# Reshaping a nanobody against a DUF4286 family protein

Our target is a DUF4286 family protein from Yinghuangia sp. ASG 101.

Target sequence: MAKGIFLVENSPCSPEREAEFNQWYDEVHLPEMCAVEGVVSARRFAGAAGEMTYVTVYELEADDLDGVRAAISAAAVNGDIHMSDSIRKDPPSRFRILRTIGEYAPDQA

Starting nanobody, numbered sequentially like the target: QVQLAESGGGLVQAGGSLRLSCAASGRLSGFLYLGWFRQAPGKERDFVAGISLKSDRKYYADSVKGRFTITRDNYKNTLYLQMDSLKPEDTAVYYCKGVFKDPPKRRDEIVWGQGTLVTVSS

Structure prediction before any mutation:
């Protein structure tokens, strides 16, 4: 079983819809994404104040990480994942699939 | 397995109203999000309306805003869609959809109903 991340960078379509974009992302989009097999969890990141670019990191666990990407695409087409019109389309969202090749955490015990 | 079942579809004249119901086989509180989608012949499913059960925030497609109202009744475990000022363009099969959190599993679950047909005649 491989581990990795699906990294997504996108923005609200306008400043007026930024609050809608963030609430939809947190309350609708992340749960739908985590319904896809292989998508284990998600965290969202904001830039500096005044920046409207956001990054979402989905933790992936699957035998085939490219298969998870394909499943996400299929779910968007079939309606399992709703894509809000509050997402900026030009430029489109940027994304990458990245495989985990190392990790470290201090022992807490 | 939690199930969703729609009812209330039918034939209605343009300008008329219908109320759709979506009954859940389990408690609505197990859902993170509930919504309505519709599919006209030859088209993909389109978002209509949704409600986050965390914040009670409601979302509407631009094409239905001001005409449709989504509500829920947690006691009856039912989601509603009140459709007013109906247009022929609203003709579609309407589906209820939910995102259900199953604590023993590590993954959220998407649940779809079977659909109910709404026909709006001019």

The structures and binding effects we discuss are computed, and none has been measured.

## Tyr33→Pro/Lys97→Arg

In the binder's CDR1, Tyr33 rests on the target's Val28. In CDR3, Lys97 forms a salt bridge with the target's Glu32 and hydrogen-bonds to the backbone of Gly79 and Asp80. As far as predicted binding goes, this pair is highly detrimental. No reliable complex emerges. Proline may distort the loop, or arginine may fit poorly.

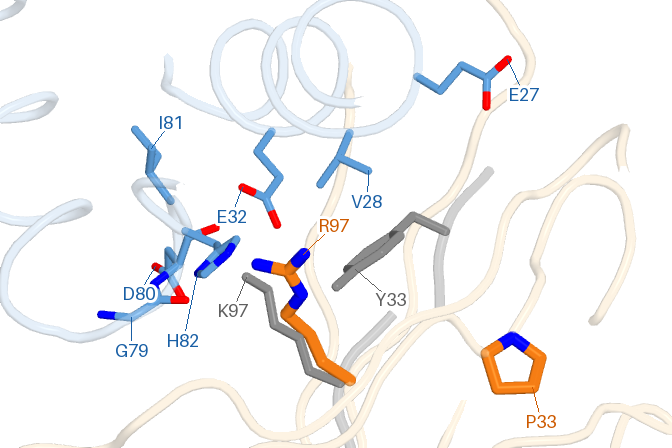
Tyr33→Pro/Lys97→Arg overlaid on the earlier pose near target Val28, Glu32 and Asp80, with old side chains gray, new ones orange and target residues blue. Here and below, any dashes link polar atoms that lie close in one sampled model; the description keeps to bonds found in a majority of the models.

## Ser52→Arg

Ser52, in the binder's CDR2, hydrogen-bonds to the target's Glu27. When arginine is introduced, predicted binding declines sharply. The model cannot place the binder with confidence. The charge looks complementary, but there is probably too little room.

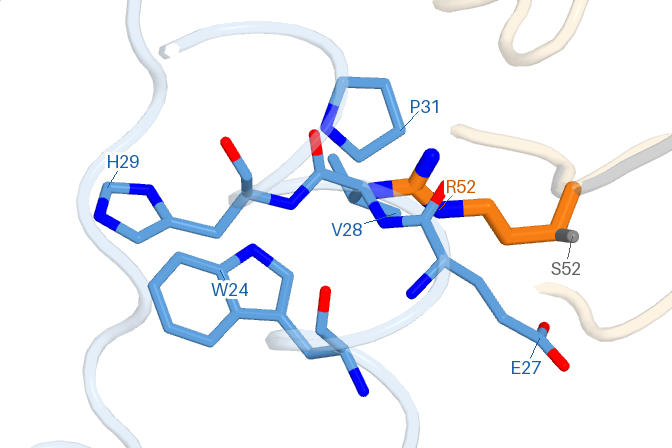
Ser52→Arg overlaid on the earlier pose near target Trp24, Glu27 and Val28.

## Gly30→Asp/Lys105→Arg/Arg107→Lys

The binder's Gly30 and Lys105 make no lasting contact, while Arg107 lies along target residues Ala35 to Glu37, bonding to the Ala35 backbone. Once these replacements are made, the predicted interaction is strengthened, and we keep them all.

Asp30 stays off the target, Arg105 grazes its Glu37, and Lys107 hydrogen-bonds to its backbone at Cys34, Val36 and Val39. Lysine's compact charged tip may suit those carbonyls, though we cannot assign the credit.

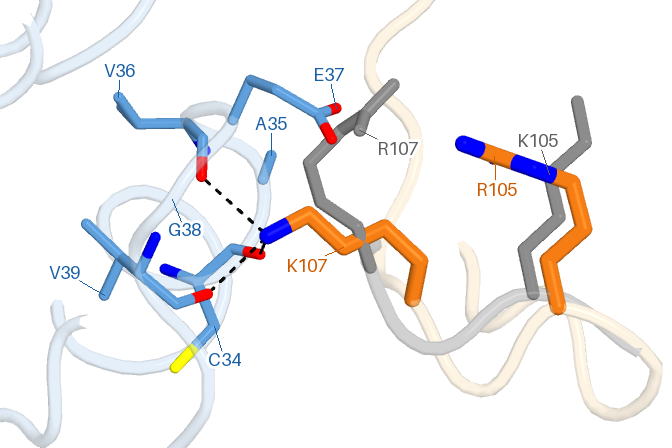
Lys105→Arg/Arg107→Lys beside target Cys34, Val36, Glu37 and Val39.

## Tyr33→Asn/Asp108→Asn

The binder's Tyr33 touches target Val28, and Asp108 sits against target Pro31, Cys34 and Ala35. This candidate's affinity is estimated to be higher than that of the best design so far, so both replacements stay.

Asn33 still touches Val28 and hydrogen-bonds to the target's Glu27 backbone, while Asn108 bonds to the Pro31 backbone. Amides can donate hydrogen bonds to carbonyls, and shedding a negative charge may also help on this acidic surface.

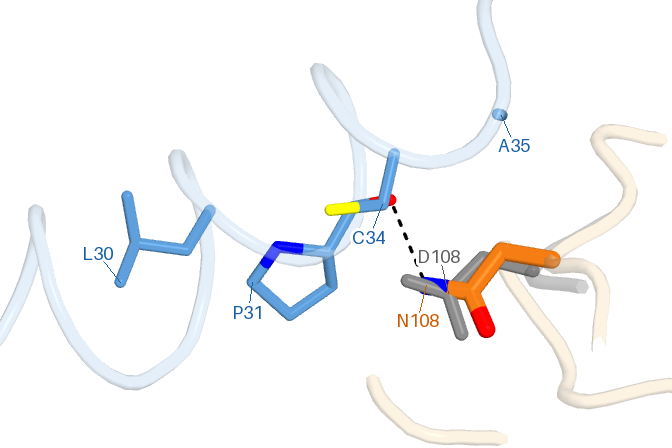
Asp108→Asn beside target Pro31, Cys34 and Ala35.

## Ser52→Asp/Ile110→Phe

The binder's Ser52 bonds to target Glu27, and Ile110, in CDR3, nestles against target Ala35 and Asp80. In this model, the pair appears to leave the binder far worse at binding. No dependable pose results. Aspartate could crowd and repel Glu27, and phenylalanine may be too bulky.

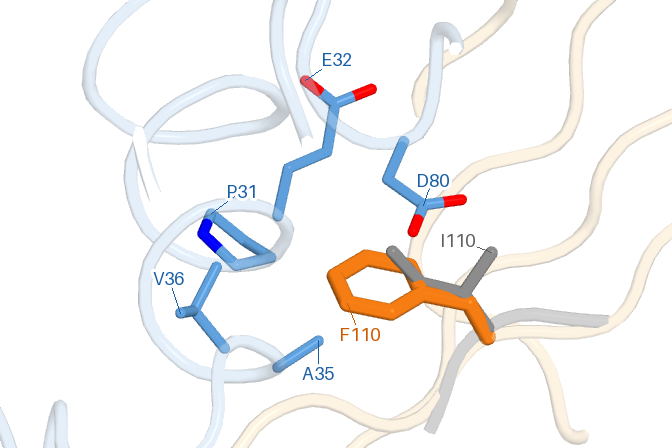
Ile110→Phe overlaid on the earlier pose near target Glu32, Ala35 and Asp80.

## Ser55→His/Tyr59→Gly/Ile110→Phe

In CDR2, Ser55 hydrogen-bonds to target Glu27, and Tyr59 covers target Gln23, Trp24 and Val28. The binder's Ile110 meets Ala35 and Asp80. For predicted binding, this combination is severely detrimental. The complex becomes uncertain. Glycine removes a broad aromatic surface, although either new ring could also interfere.

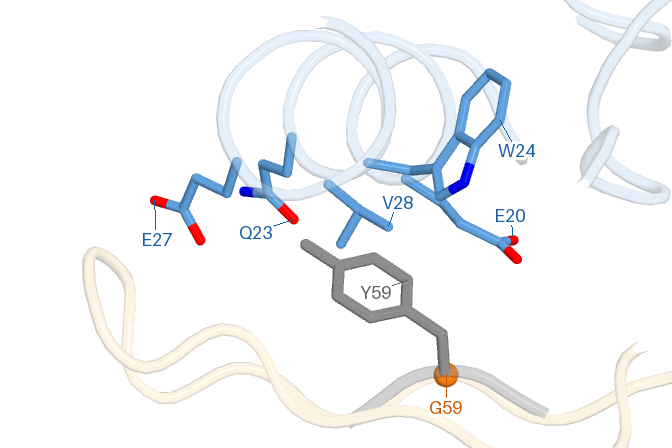
Tyr59→Gly overlaid on the earlier pose near target Gln23, Trp24 and Val28.

## Leu34→Met

Leu34, in the binder's CDR1, has no persistent contact with the target. When methionine is introduced, modelled binding improves, and we carry it forward.

Met34 makes no steady contact either, but CDR2 rearranges its bonds. The binder's Arg57 gains a salt bridge and Tyr59 a hydrogen bond to target Glu27. Meanwhile, Ser52 loses its bond to Glu27, and Tyr59 its bond to the target's Trp24 backbone. The effect is presumably indirect, perhaps through the nanobody's internal packing.

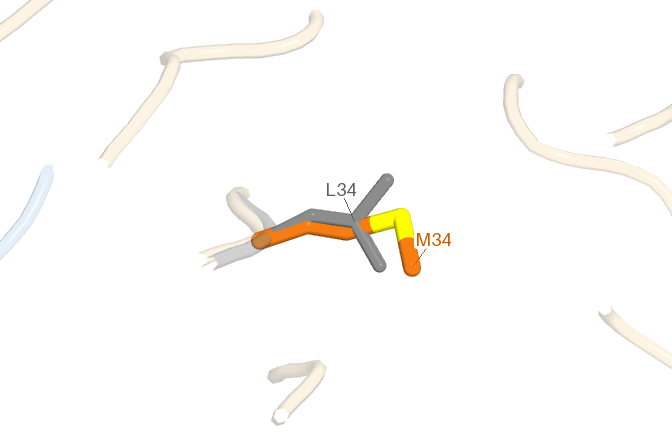
Leu34→Met, with no target residue close enough to be drawn.

## Ser52→Thr/Ser55→Tyr/Ile110→Thr

Both binder serines touch target Glu27, and Ile110 leans on target Ala35 and Asp80. Once these replacements are made, the predicted interaction is badly undermined. We get no trustworthy arrangement. Crowding around Glu27 and lost hydrophobic surface at binder position 110 are both plausible causes.

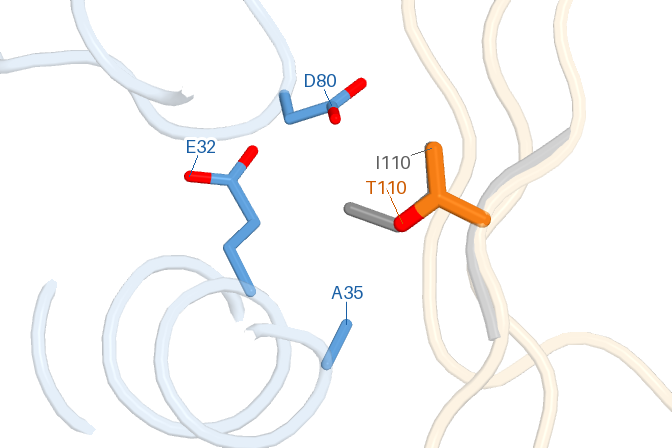
Ile110→Thr overlaid on the earlier pose near target Glu32, Ala35 and Asp80.

## Tyr59→Trp/Arg105→Tyr/Asn108→Ser

The binder's Tyr59 hydrogen-bonds to target Gln23 and Glu27, Arg105 now forms a salt bridge with target Glu37, and Asn108 bonds to the Pro31 backbone. This candidate's affinity is estimated to be far below that of the best design so far.

Trp59 retains the packing without the hydrogen bonds, Tyr105 lets go of the target, and Ser108 keeps its bond to Pro31. The binder's Arg57 also loses Glu27. Together, these polar losses probably explain the drop.

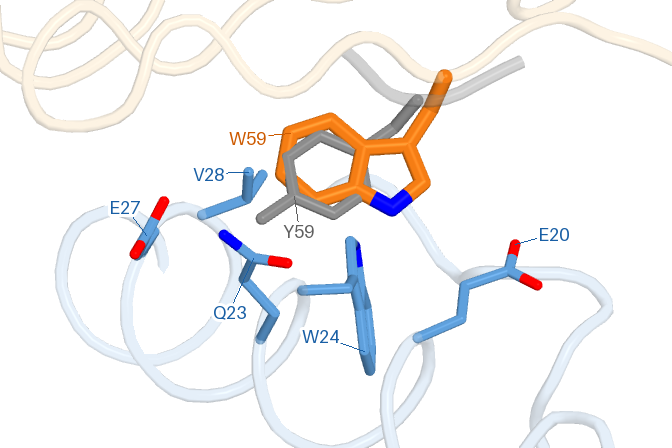
Tyr59→Trp beside target Gln23, Trp24, Glu27 and Val28.

## Asn33→Asp/Ser55→Asp/Asn108→Thr

Here the binder's Asn33 and Ser55 hydrogen-bond to target Glu27, and Asn108 to target Pro31. In this model, the replacements appear to leave the binder much worse at binding. Its placement is unresolved. The aspartates would bring negative charge toward a glutamate, though threonine may contribute too.

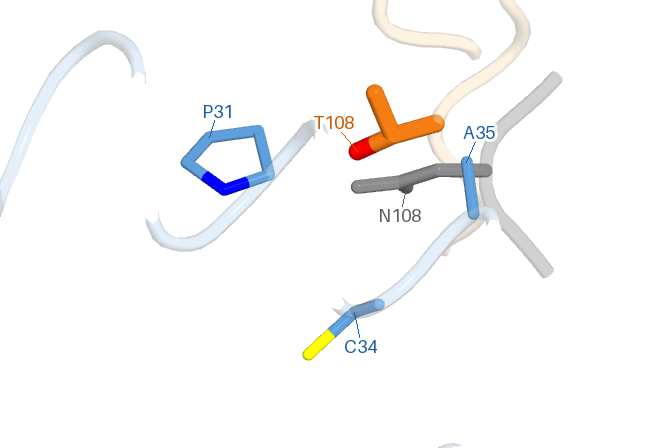
Asn108→Thr beside target Pro31, Cys34 and Ala35.

## Ser55→Thr/Ile110→Tyr

The binder's Ser55 offers its hydroxyl to target Glu27, while Ile110 contacts target Ala35 and Asp80. As far as computed binding goes, the pair is strongly detrimental. No convincing complex forms. Threonine keeps a hydroxyl but adds a branch, and tyrosine adds a ring; either might not fit.

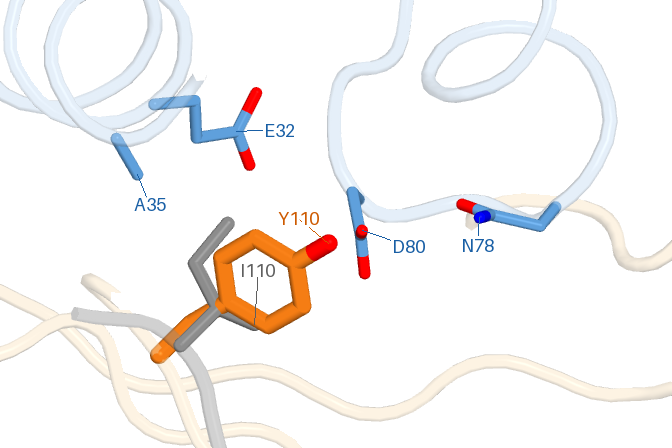
Ile110→Tyr overlaid on the earlier pose near target Glu32, Ala35 and Asp80.

## Ser52→Leu/Arg57→Gln/Lys97→Arg

The binder's Ser52 touches target Glu27, Arg57 pairs with that same glutamate, and Lys97 pairs with target Glu32. When these replacements enter the best design so far, predicted binding falls steeply.

Arg97 preserves the salt bridge and backbone bonds, and Leu52 still touches Glu27. But Gln57 bonds only to target Gln23, and the binder's Ser55 releases Glu27. That points toward CDR2 as the trouble, without clearing Arg97.

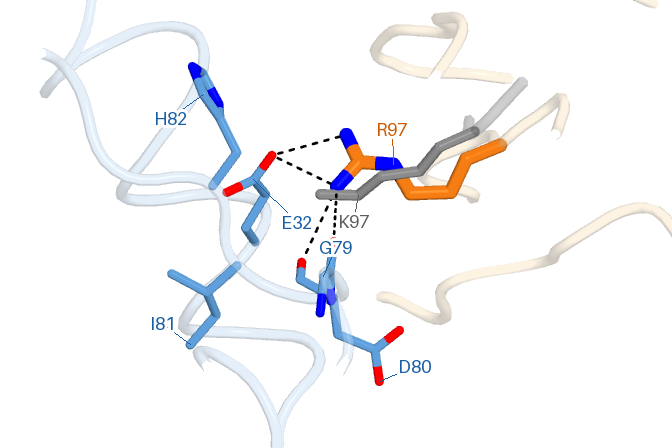
Lys97→Arg beside target Glu32, Gly79 and Asp80.

## Ser55→Tyr

Now the binder's Ser55, with its hydrogen bond to target Glu27, changes alone. Once tyrosine is in place, the modelled interaction is weakened.

The ring lies against Glu27 without bonding to it. The binder's Ser52 regains its Glu27 bond, but framework Asp62 loses its contacts with target Arg17 and Asp85. The extra bulk may shift how the binder sits.

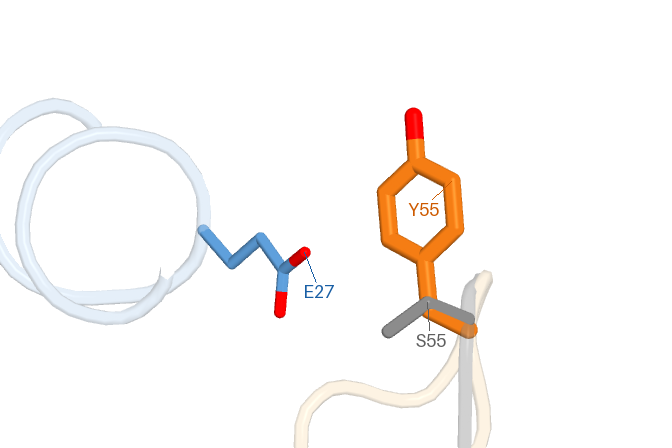
Ser55→Tyr beside target Glu27.

## Leu32→Lys/Asn33→Tyr

In CDR1, Leu32 just brushes target Pro31, and Asn33 bonds to the target's Glu27 backbone. This candidate's estimated affinity is much lower than that of the best design so far.

Lys32 settles against Pro31, and Tyr33 touches target Val28 but gives up the backbone bond. The salt bridges from the binder's Arg57 and Asp62 also disappear. Added packing apparently cannot make up for these losses.

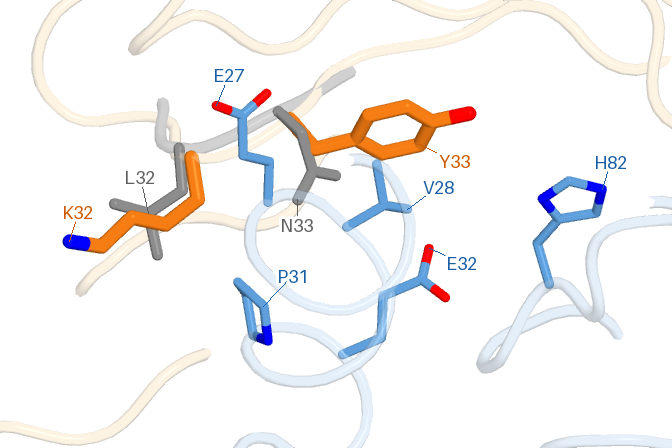
Leu32→Lys/Asn33→Tyr beside target Glu27, Val28 and Pro31.

## Asn33→Tyr/Arg105→Thr

The binder's Asn33 bonds to the target's Glu27 backbone, and Arg105 pairs with target Glu37. In this model, the replacements appear to leave the binder worse at binding.

Tyr33 keeps only the contact with target Val28, Thr105 makes no steady contact, and the binder's Asp62 loses target Arg17 and Asp85. Each replacement removes a polar link, so either could be responsible.

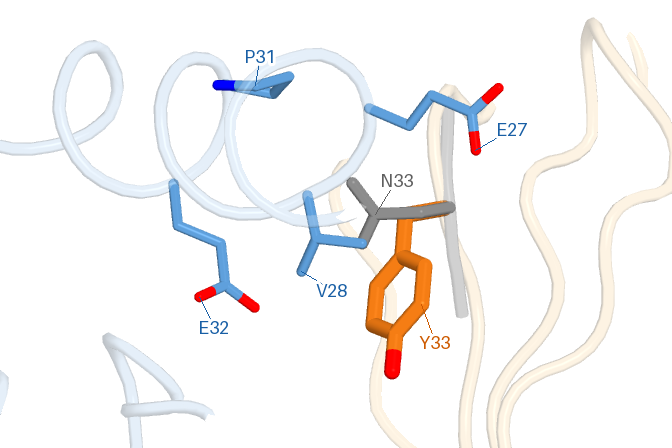
Asn33→Tyr beside target Glu27, Val28 and Pro31.

## Ser52→Asn

The binder's Ser52 sits against target Glu27 without a hydrogen bond. As far as predicted binding goes, asparagine here is detrimental.

Asn52 also touches Glu27 and adds no bond, while the binder's Asn108 slips off target Cys34. These contacts explain little, but the result fits a site that prefers something small.

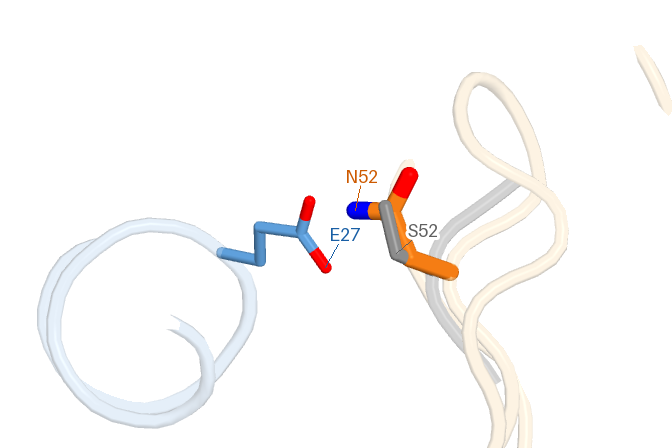
Ser52→Asn beside target Glu27.

## Asn33→His/Arg57→Ser

The binder's Asn33 holds the backbone of target Glu27, and Arg57 pairs with its side chain. When these replacements are introduced, predicted binding declines.

His33 bonds to the target's Val28 backbone instead and reaches Glu32, while Ser57 bonds to target Gln23. The salt bridge is gone, and the binder's Tyr59 loses Gln23. The new neutral contacts may be a poor exchange for the charge pair.

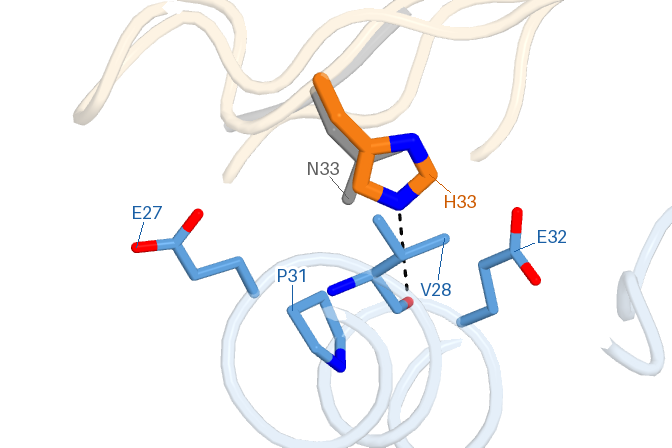
Asn33→His beside target Glu27, Val28 and Glu32.

## What this target wants

The best design overall carries Gly30→Asp/Tyr33→Asn/Leu34→Met/Lys105→Arg/Arg107→Lys/Asp108→Asn. It is predicted to bind far better than the starting nanobody, with a confidently modelled interface.

Final sequence: QVQLAESGGGLVQAGGSLRLSCAASGRLSDFLNMGWFRQAPGKERDFVAGISLKSDRKYYADSVKGRFTITRDNYKNTLYLQMDSLKPEDTAVYYCKGVFKDPPRRKNEIVWGQGTLVTVSS

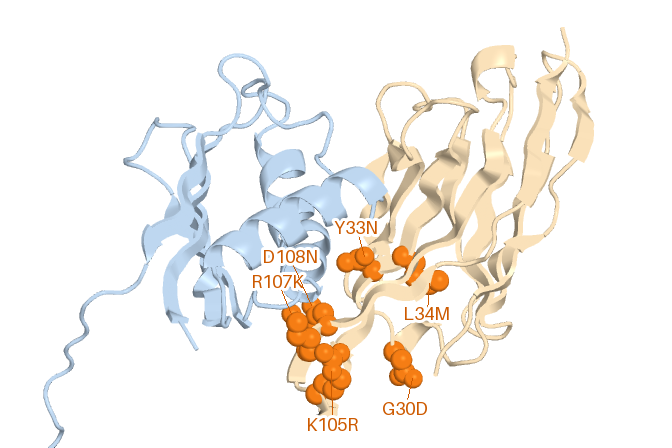
The whole final complex, with the target pale blue, the binder pale orange and side chains that differ from the start as orange spheres.

The predictions favor a binder that surrounds the target's Glu27 with hydrogen-bond donors and positive charge. That means a small amide at binder position 33, serine at 55, arginine at 57 and tyrosine at 59, whose ring also covers target Trp24 and Val28. Beside them, position 52 does best staying small, and methionine at 34 seems to help indirectly.

In CDR3, they favor positive residues at 97 and 105 for the target's Glu32 and Glu37, with Lys107 and Asn108 engaging its backbone. Isoleucine remains the choice at 110, against target Ala35 and Asp80. These preferences all come from combined replacements, so each is tentative.

The framework contributes too, although no candidate changes it. The binder's Phe37 and Phe47 meet target His82, Trp112 meets Gly79 and Asp80, and Asp62 and Lys65 pair with Arg17 and Glu20.

What the predictions argue against most directly is extra bulk at binder positions 52 and 55. With less certainty, they also discourage acidic residues near the target's Glu27, aromatic rings at binder position 110, and trading away salt bridges or backbone hydrogen bonds for packing alone.